Biochemist: How does the starting design, a 71-residue minibinder, sit on its target, a DJ-1 family protein from Bacillota?

Target: MAKVAVLMADGFEEVEALGVVDILRRAEVDVDTVSIKEEQVVISSRNIPVRADKTLTDMDYYDMIVIPGGAGAWTLRDDDRIISLIKKYDHEERYIAAICAGPMALGKAGVITNKKVTSYPGEEIESYLKAGKYVEEEVVVDGHIITSRGPATAFAFAYKLLDVLGIDSSSLKHGMLYDLYR

Starting design: MLQLVSETEAPVIVDGKPAILTTRIYKYVSENNLLFVFITFTLKFPDGSVRHKDEMGSFQLTDEERELVLQ

Co-folded model of the target and the binder:
Amino acid sequence: MAKVAVLMADGFEEVEALGVVDILRRAEVDVDTVSIKEEQVVISSRNIPVRADKTLTDMDYYDMIVIPGGAGAWTLRDDDRIISLIKKYDHEERYIAAICAGPMALGKAGVITNKKVTSYPGEEIESYLKAGKYVEEEVVVDGHIITSRGPATAFAFAYKLLDVLGIDSSSLKHGMLYDLYR
Amino acid sequence: MLQLVSETEAPVIVDGKPAILTTRIYKYVSENNLLFVFITFTLKFPDGSVRHKDEMGSFQLTDEERELVLQ
């Protein structure tokens, strides 16, 4: 069974983070929400307190880490623990997924050289991605790096994460009405 | 730069079953002189099943200690 960690800092984008948690758990993926704080309660971008399953110090092995956007993405980018974790995952070719402003941390960690990537549009965010091949696609997969653009692409992002984990999501997409307005 | 420090294999018995334990140790020194040490344990069983465990620790270094670690 694949294991996934969704990283959370105060100011995380709740549609991006919790949309991933929701879709992956519907597919029976073993997902932990991981607070980077010493406490489990993390405050979202829209001031919703969420109790994470674990803190960073309780984190174990995952096949994939997910880096959501929101104001929390700046905190994740600037946390040496997160940067060193990304470098380790890249070296071991474990999946690293990031959405919206989250891809800045991948750029800072130096793991996107010559890889196709996307992000939320904006000069500052894109400046962290200039070592990569920036594209304006809904979801981008290049090897073990998966990136996406923002809250409205969060569902597409989550379904792509299932695809790279080798999990068929067709019944789930149907049941969640994913294709109704696509 | 993340560096693999060691990788070792050993036969072990887990709940009465034989397995091969692989231990990988990594180090990384950040721009802020934090030394990160990562350890990944991997158990491989004869039936092809695999179990993993990750550990991480960190130490604040002085400039002098940084030089020694990066040798």
């Amino acid at each position: 069974m694949a294991k996934v960690a969704v990283l959370m800092a105060d100011g995380f984008e709740e549609v991006e983070a919790l949309g991933v948690v929701d879709i992956l758990r519907r597919a029976e993926v073993d997902v932990d929400t991981v607070s980077i704080k010493e406490e489990q309660v993390v405050i979202s971008s829209r001031n919703i307190p969420v109790r994470a399953d674990k803190t960073l110090t309780d984190m174990d092995y995952y096949d994939m880490i997910v880096i959501p956007g929101g104001a929390g993405a700046w905190t994740l980018r600037d946390d040496d623990r997160i940067i060193s974790l990304i470098k380790k995952y890249d070296h071991e070719e474990r999946y690293i997924a990031a959405i919206c402003a989250g891809p800045m941390a991948l750029g800072k960690a130096g793991v996107i050289t010559n890889k196709k990537v996307t992000s939320y549009p904006g000069e500052e965010i894109e400046s962290y991605l200039k070592a990569g091949k920036y594209v304006e696609e809904e979801v981008v997969v290049d090897g073990h790096i998966i990136t996406s653009r923002g809250p409205a692409t969060a569902f597409a992002f989550a379904y792509k994460l299932l695809d790279v984990l080798g999990i068929d999501s067709s019944s789930l997409k149907h049941g969640m009405l994913y294709d109704l307005y696509r | 730069m993340l560096q693999l420090v060691s990788e070792t294999e050993a036969p072990v018995i887990v709940d009465g079953k034989p397995a091969i334990l692989t231990t990988r140790i990594y180090k990384y020194v950040s721009e802020n002189n934090l030394l990160f040490v990562f350890i990944t344990f991997t158990l491989k069983f004869p039936d092809g099943s695999v179990r993993h465990k990750d550990e991480m620790g960190s130490f604040q270094l002085t400039d002098e200690e940084r030089e020694l670690v990066l040798q």

Structural biologist: The structures and binding effects here are all computed, with none measured. The binder lays a β-sheet across the target's helical stretch from D80 to E92 and a loop carrying D60 and Y61. Strands 2 and 3 mainly cover the helix, while strand 4 meets the loop.

Biochemist: What does H52→A do on binder strand 4?

Structural biologist: H52 rests against the target's Y61. The mutant ranks far lower than the start, our running best, and has no reliable predicted placement. Alanine is probably too small to cover the tyrosine ring.

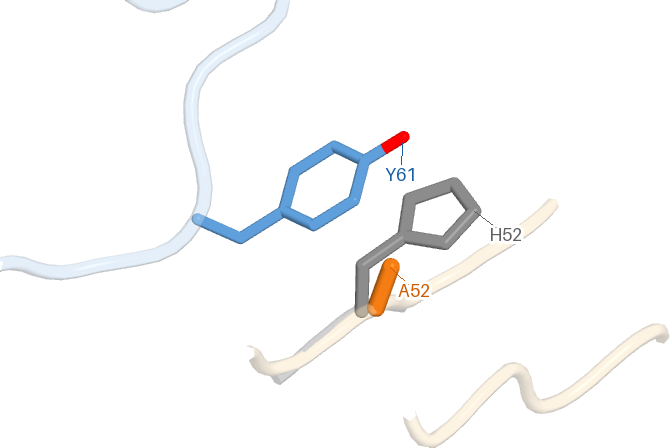
H52→A beside target Y61, with the old side chain gray, the new one orange and target residues blue. These views use one predicted model apiece and draw its polar contacts as dashes; a bond that most other predictions lack is treated as absent in the text.

Biochemist: And H52→D?

Structural biologist: Replacing the same ring beside Y61 gives what is expected to be a much weaker binder. Its position on the target is uncertain, but a small, charged carboxylate is plausibly a poor partner for an aromatic face.

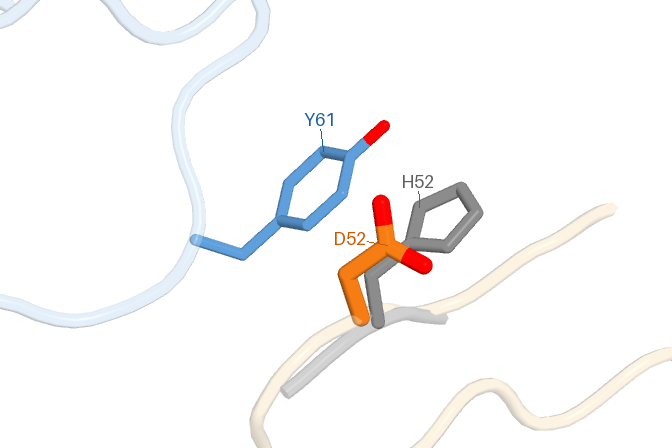
H52→D, laid onto the earlier design's pose, with target Y61.

Biochemist: What about K53→I next door?

Structural biologist: K53 only grazes the target's D60 and Y61. Predicted binding is far worse, with no dependable docking. Such marginal contacts don't explain the loss.

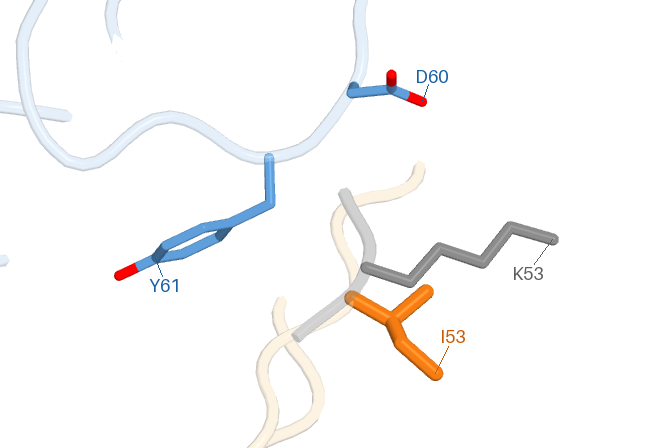
K53→I with target D60 and Y61.

Biochemist: How does F36→Y fare on strand 3?

Structural biologist: F36 lies against D80, R81 and S84 of the target helix. Tyrosine ranks lower and leaves the binding geometry unresolved. Its added hydroxyl may be hard to accommodate there.

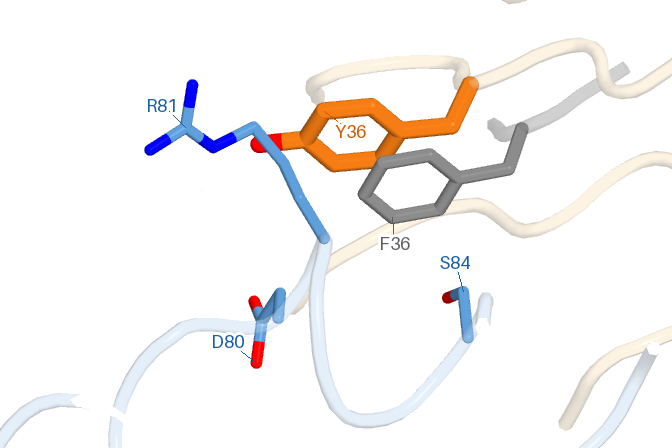
F36→Y with target D80, R81 and S84.

Biochemist: And removing that side chain, with F36→G?

Structural biologist: Without the ring against those helix residues, the design is predicted to bind far worse. No clear arrangement emerges. Glycine likely leaves a gap, and its flexibility tends to destabilize strands.

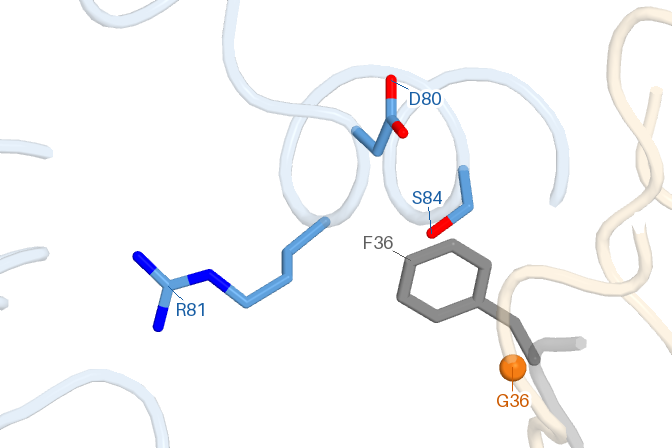
F36→G, laid onto the earlier design's pose, with target D80, R81 and S84.

Biochemist: What happens with R24→K on strand 2?

Structural biologist: R24 just brushes the target's E92. This mutant is expected to be a stronger binder and becomes the running best. Lysine keeps the positive charge but makes no lasting target contact, so the interface offers no clear explanation.

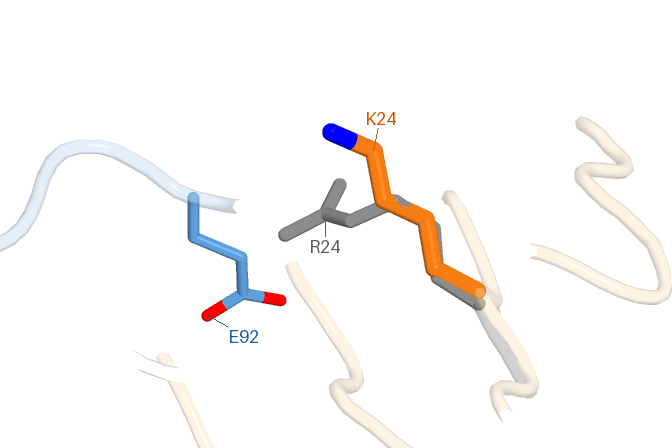
R24→K with target E92.

Biochemist: With K24 carried forward, what does E7→K do?

Structural biologist: E7, on strand 1, has no regular partner on the target. The ranking is about the same, and the mutation is left behind. K7 finds no partner either. The binder's K24 gains a salt bridge to target E92, apparently without net benefit.

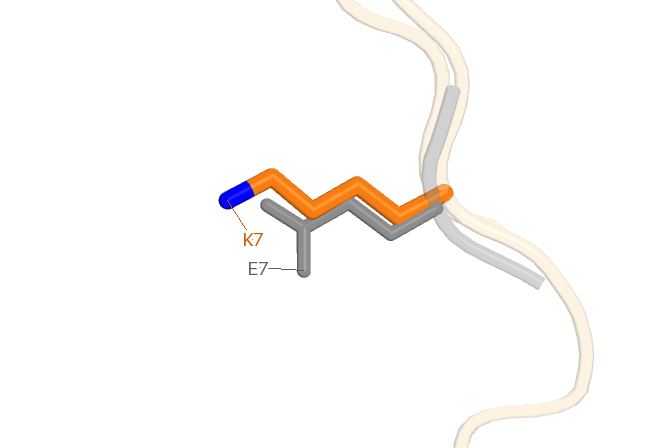
E7→K, with no target residue close enough to draw.

Biochemist: How about S30→K on strand 2?

Structural biologist: S30 sits against the target's D80 and hydrogen-bonds to it. Lysine ranks far lower, and the binder cannot be placed with confidence. Although the charges are complementary, the long side chain probably cannot fit where serine makes its close bond.

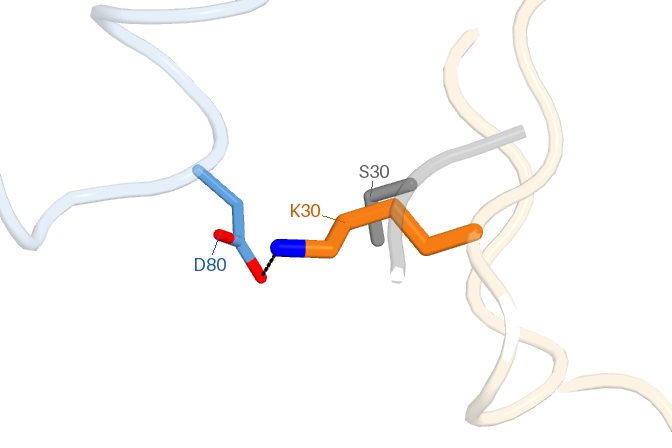
S30→K with target D80.

Biochemist: Back on strand 4, what does H52→S give?

Structural biologist: Trading the histidine against target Y61 for serine is predicted to weaken binding. S52 still touches Y61, but presumably offers less surface than a ring does.

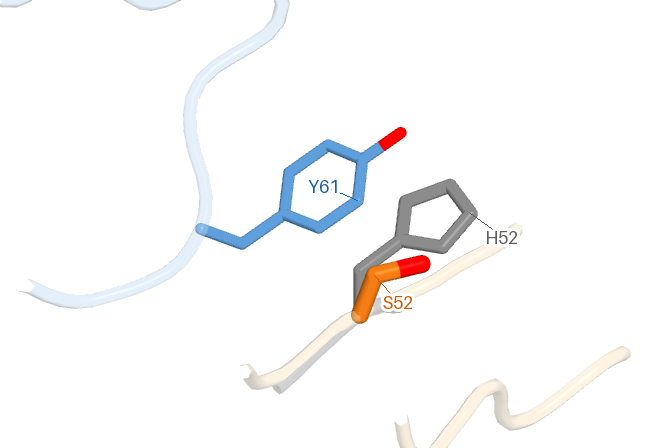
H52→S with target Y61.

Biochemist: And T40→Y on strand 3?

Structural biologist: T40 contacts the target's Y61 and hydrogen-bonds to K88, E92 and R94. The mutant is expected to be a far weaker binder, with no settled placement. A bulky ring probably crowds this polar junction between helix and loops.

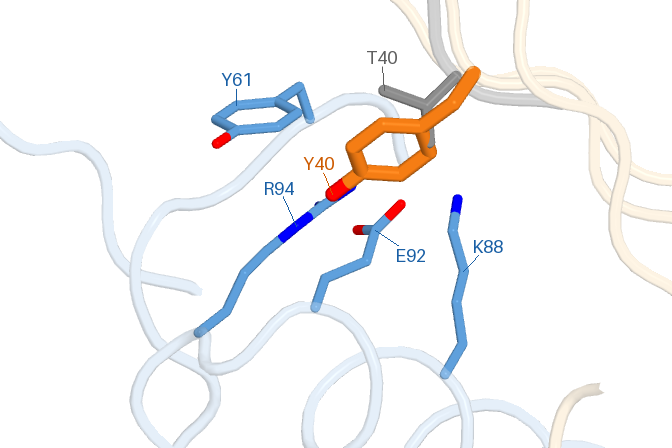
T40→Y, laid onto the earlier design's pose, with target Y61, K88, E92 and R94.

Biochemist: What does Y28→D do on strand 2?

Structural biologist: Y28 leans on the target's S84 and K87. Aspartate is predicted to bind far better and joins K24 in the running best. D28 stays against S84, adds a hydrogen bond to it and forms a salt bridge with K87. The likely advantage is that a short carboxylate complements both the hydroxyl and the positive charge, where the ring offered only packing.

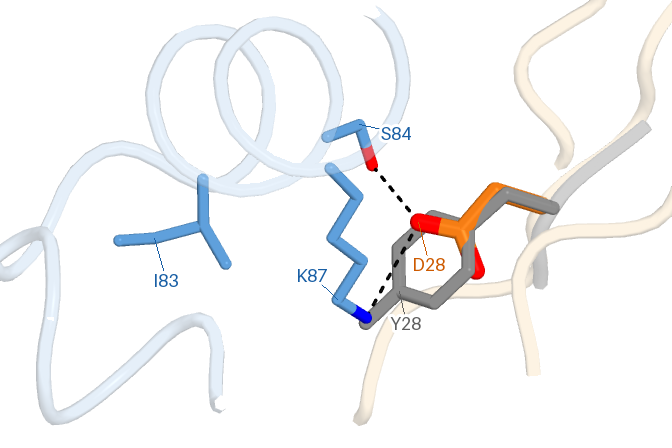
Y28→D with target I83, S84 and K87.

Biochemist: And M1→E at the binder's N-terminus?

Structural biologist: M1 makes no sustained contact with the target. Predicted binding is essentially unchanged, so methionine stays. Glutamate is equally unengaged, which suggests that added negative charge needs a well-placed partner to matter.

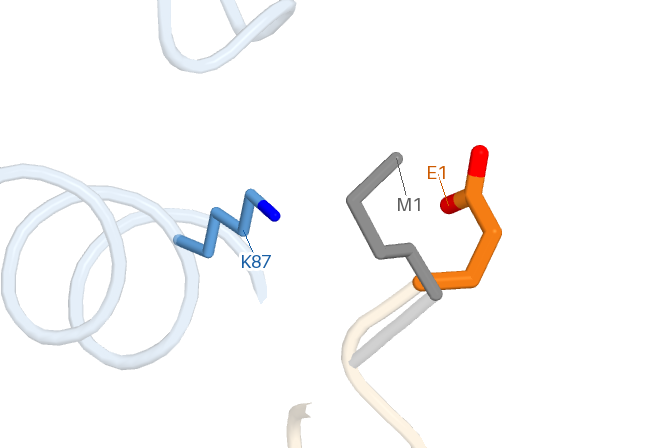
M1→E with target K87.

Biochemist: What about F36→V?

Structural biologist: The phenylalanine still covers target D80, R81 and S84. Valine ranks higher, giving a running best with K24, D28 and V36. It touches only S84, but the binder's M56 now reaches the target's L56 and R81, while binder T40 loses its hydrogen bond to E92. Unlike glycine, valine favors strands and keeps some packing surface, and its compactness may let M56 settle against the target.

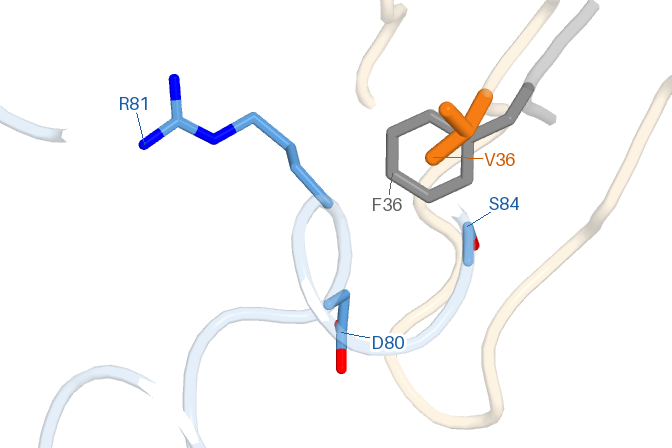
F36→V with target D80, R81 and S84.

Biochemist: Further along strand 3, how does F38→Y do?

Structural biologist: F38 nestles against the target's S84, L85 and K88. The mutant is predicted to bind much worse. Y38 keeps those contacts and hydrogen-bonds to the target backbone at R81 and L85, and binder T40 regains its bond to E92. Burying the hydroxyl may cost more in lost hydration or strain than the new bonds repay.

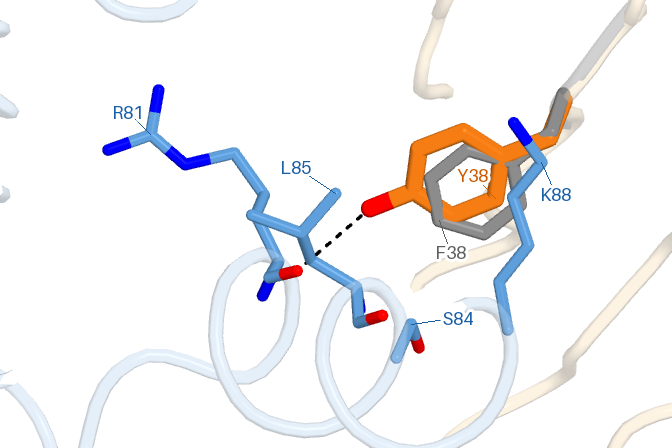
F38→Y with target R81, S84, L85 and K88.

Biochemist: And H52→W?

Structural biologist: This swaps the ring facing target Y61 for a larger one. It ranks about level with the running best, so histidine remains. W52 also lies against Y61. Together with alanine, aspartate and serine, it suggests that a ring matters here but extra size adds little.

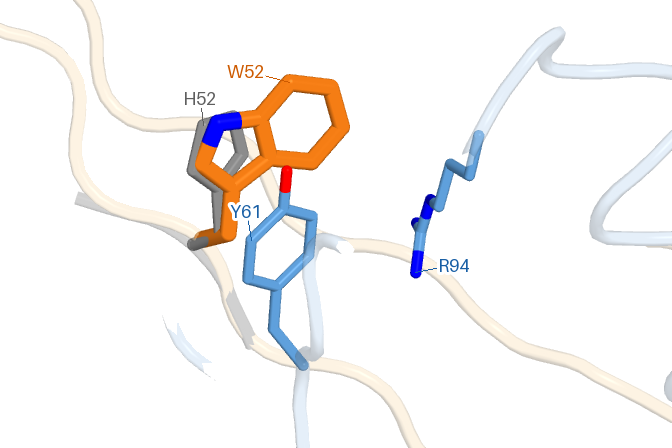
H52→W with target Y61 and R94.

Biochemist: What does D54→N do on the same strand?

Structural biologist: D54 touches the target's D60 and Y61, makes a backbone hydrogen bond with D60, and forms salt bridges with K88 and R94. The mutant is expected to be a much weaker binder. N54 still meets D60 and Y61 and bonds to the D60 backbone, but the salt bridges vanish. Since the two side chains are similar in shape, the missing charge is the likely cause.

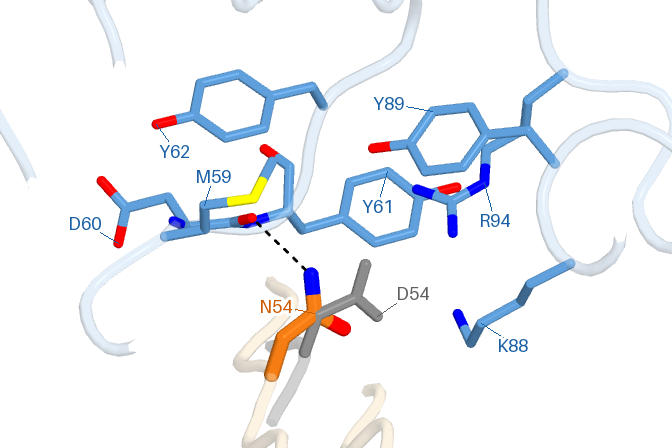
D54→N with target M59, D60, Y61, Y62, K88, Y89 and R94.

Biochemist: How about F38→W?

Structural biologist: With tryptophan replacing the phenyl ring on target S84, L85 and K88, the design ranks lower. W38 retains those neighbors and hydrogen-bonds to S84. However, binder D54 loses its hold on target D60, and binder M56 parts from R81. The larger ring may be pushing strand 4 away.

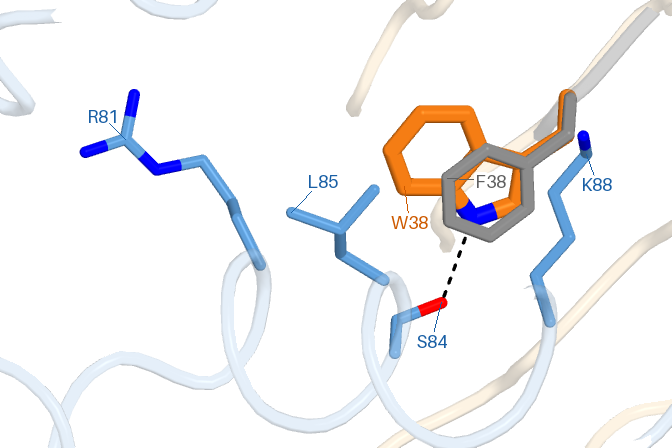
F38→W with target R81, S84, L85 and K88.

Biochemist: And V36→W?

Structural biologist: V36 sits against the target's S84. Tryptophan is predicted to bind far worse. It contacts target R81 instead, while binder L34 comes off D80 and binder M56 loses L56 and R81. Binder T40 recovers its bond to E92, but the bulk seems to disrupt the surrounding fit that valine allows.

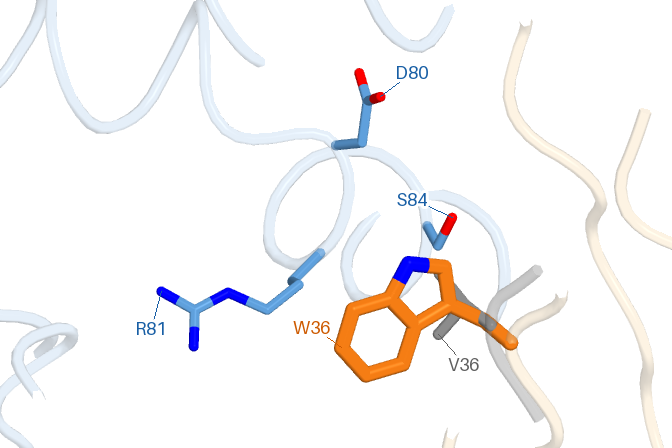
V36→W with target D80, R81 and S84.

Biochemist: Which design is best overall?

Structural biologist: R24→K/Y28→D/F36→V, which ranks far higher than the start and has a confidently predicted interface.

Final design: MLQLVSETEAPVIVDGKPAILTTKIYKDVSENNLLVVFITFTLKFPDGSVRHKDEMGSFQLTDEERELVLQ

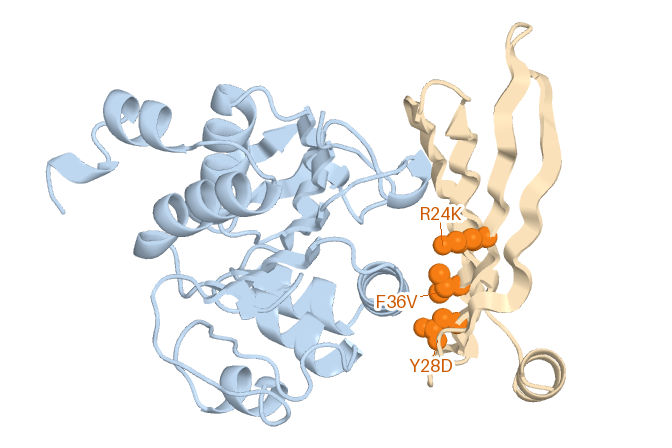
The final complex, with the target pale blue, the binder pale orange and the side chains of R24→K/Y28→D/F36→V as orange spheres.

Biochemist: So what does this target want from a binder?

Structural biologist: The predictions favor short acidic side chains facing its basic residues: binder D28 for target K87, and binder D54 for K88 and R94. They prefer phenylalanine at binder position 38, against S84, L85 and K88, and a ring such as histidine or tryptophan at 52, against Y61. Compact valine suits 36, with nearby M56 reaching the target's L56 and R81. Small hydroxyl side chains suit 30 and 40, bonding to target D80 and K88 respectively. The binder's L2, Y26, N32 and L34 also line the helix, though no mutant tests them, and lysine is favored at 24 and 53 for reasons the contacts leave open.

The predictions argue against neutralizing D54, shrinking H52, enlarging F38, placing glycine or large rings at 36, and adding bulk at 30 or 40. An extra hydrogen bond is not enough to improve predicted binding if the side chain that brings it fits poorly.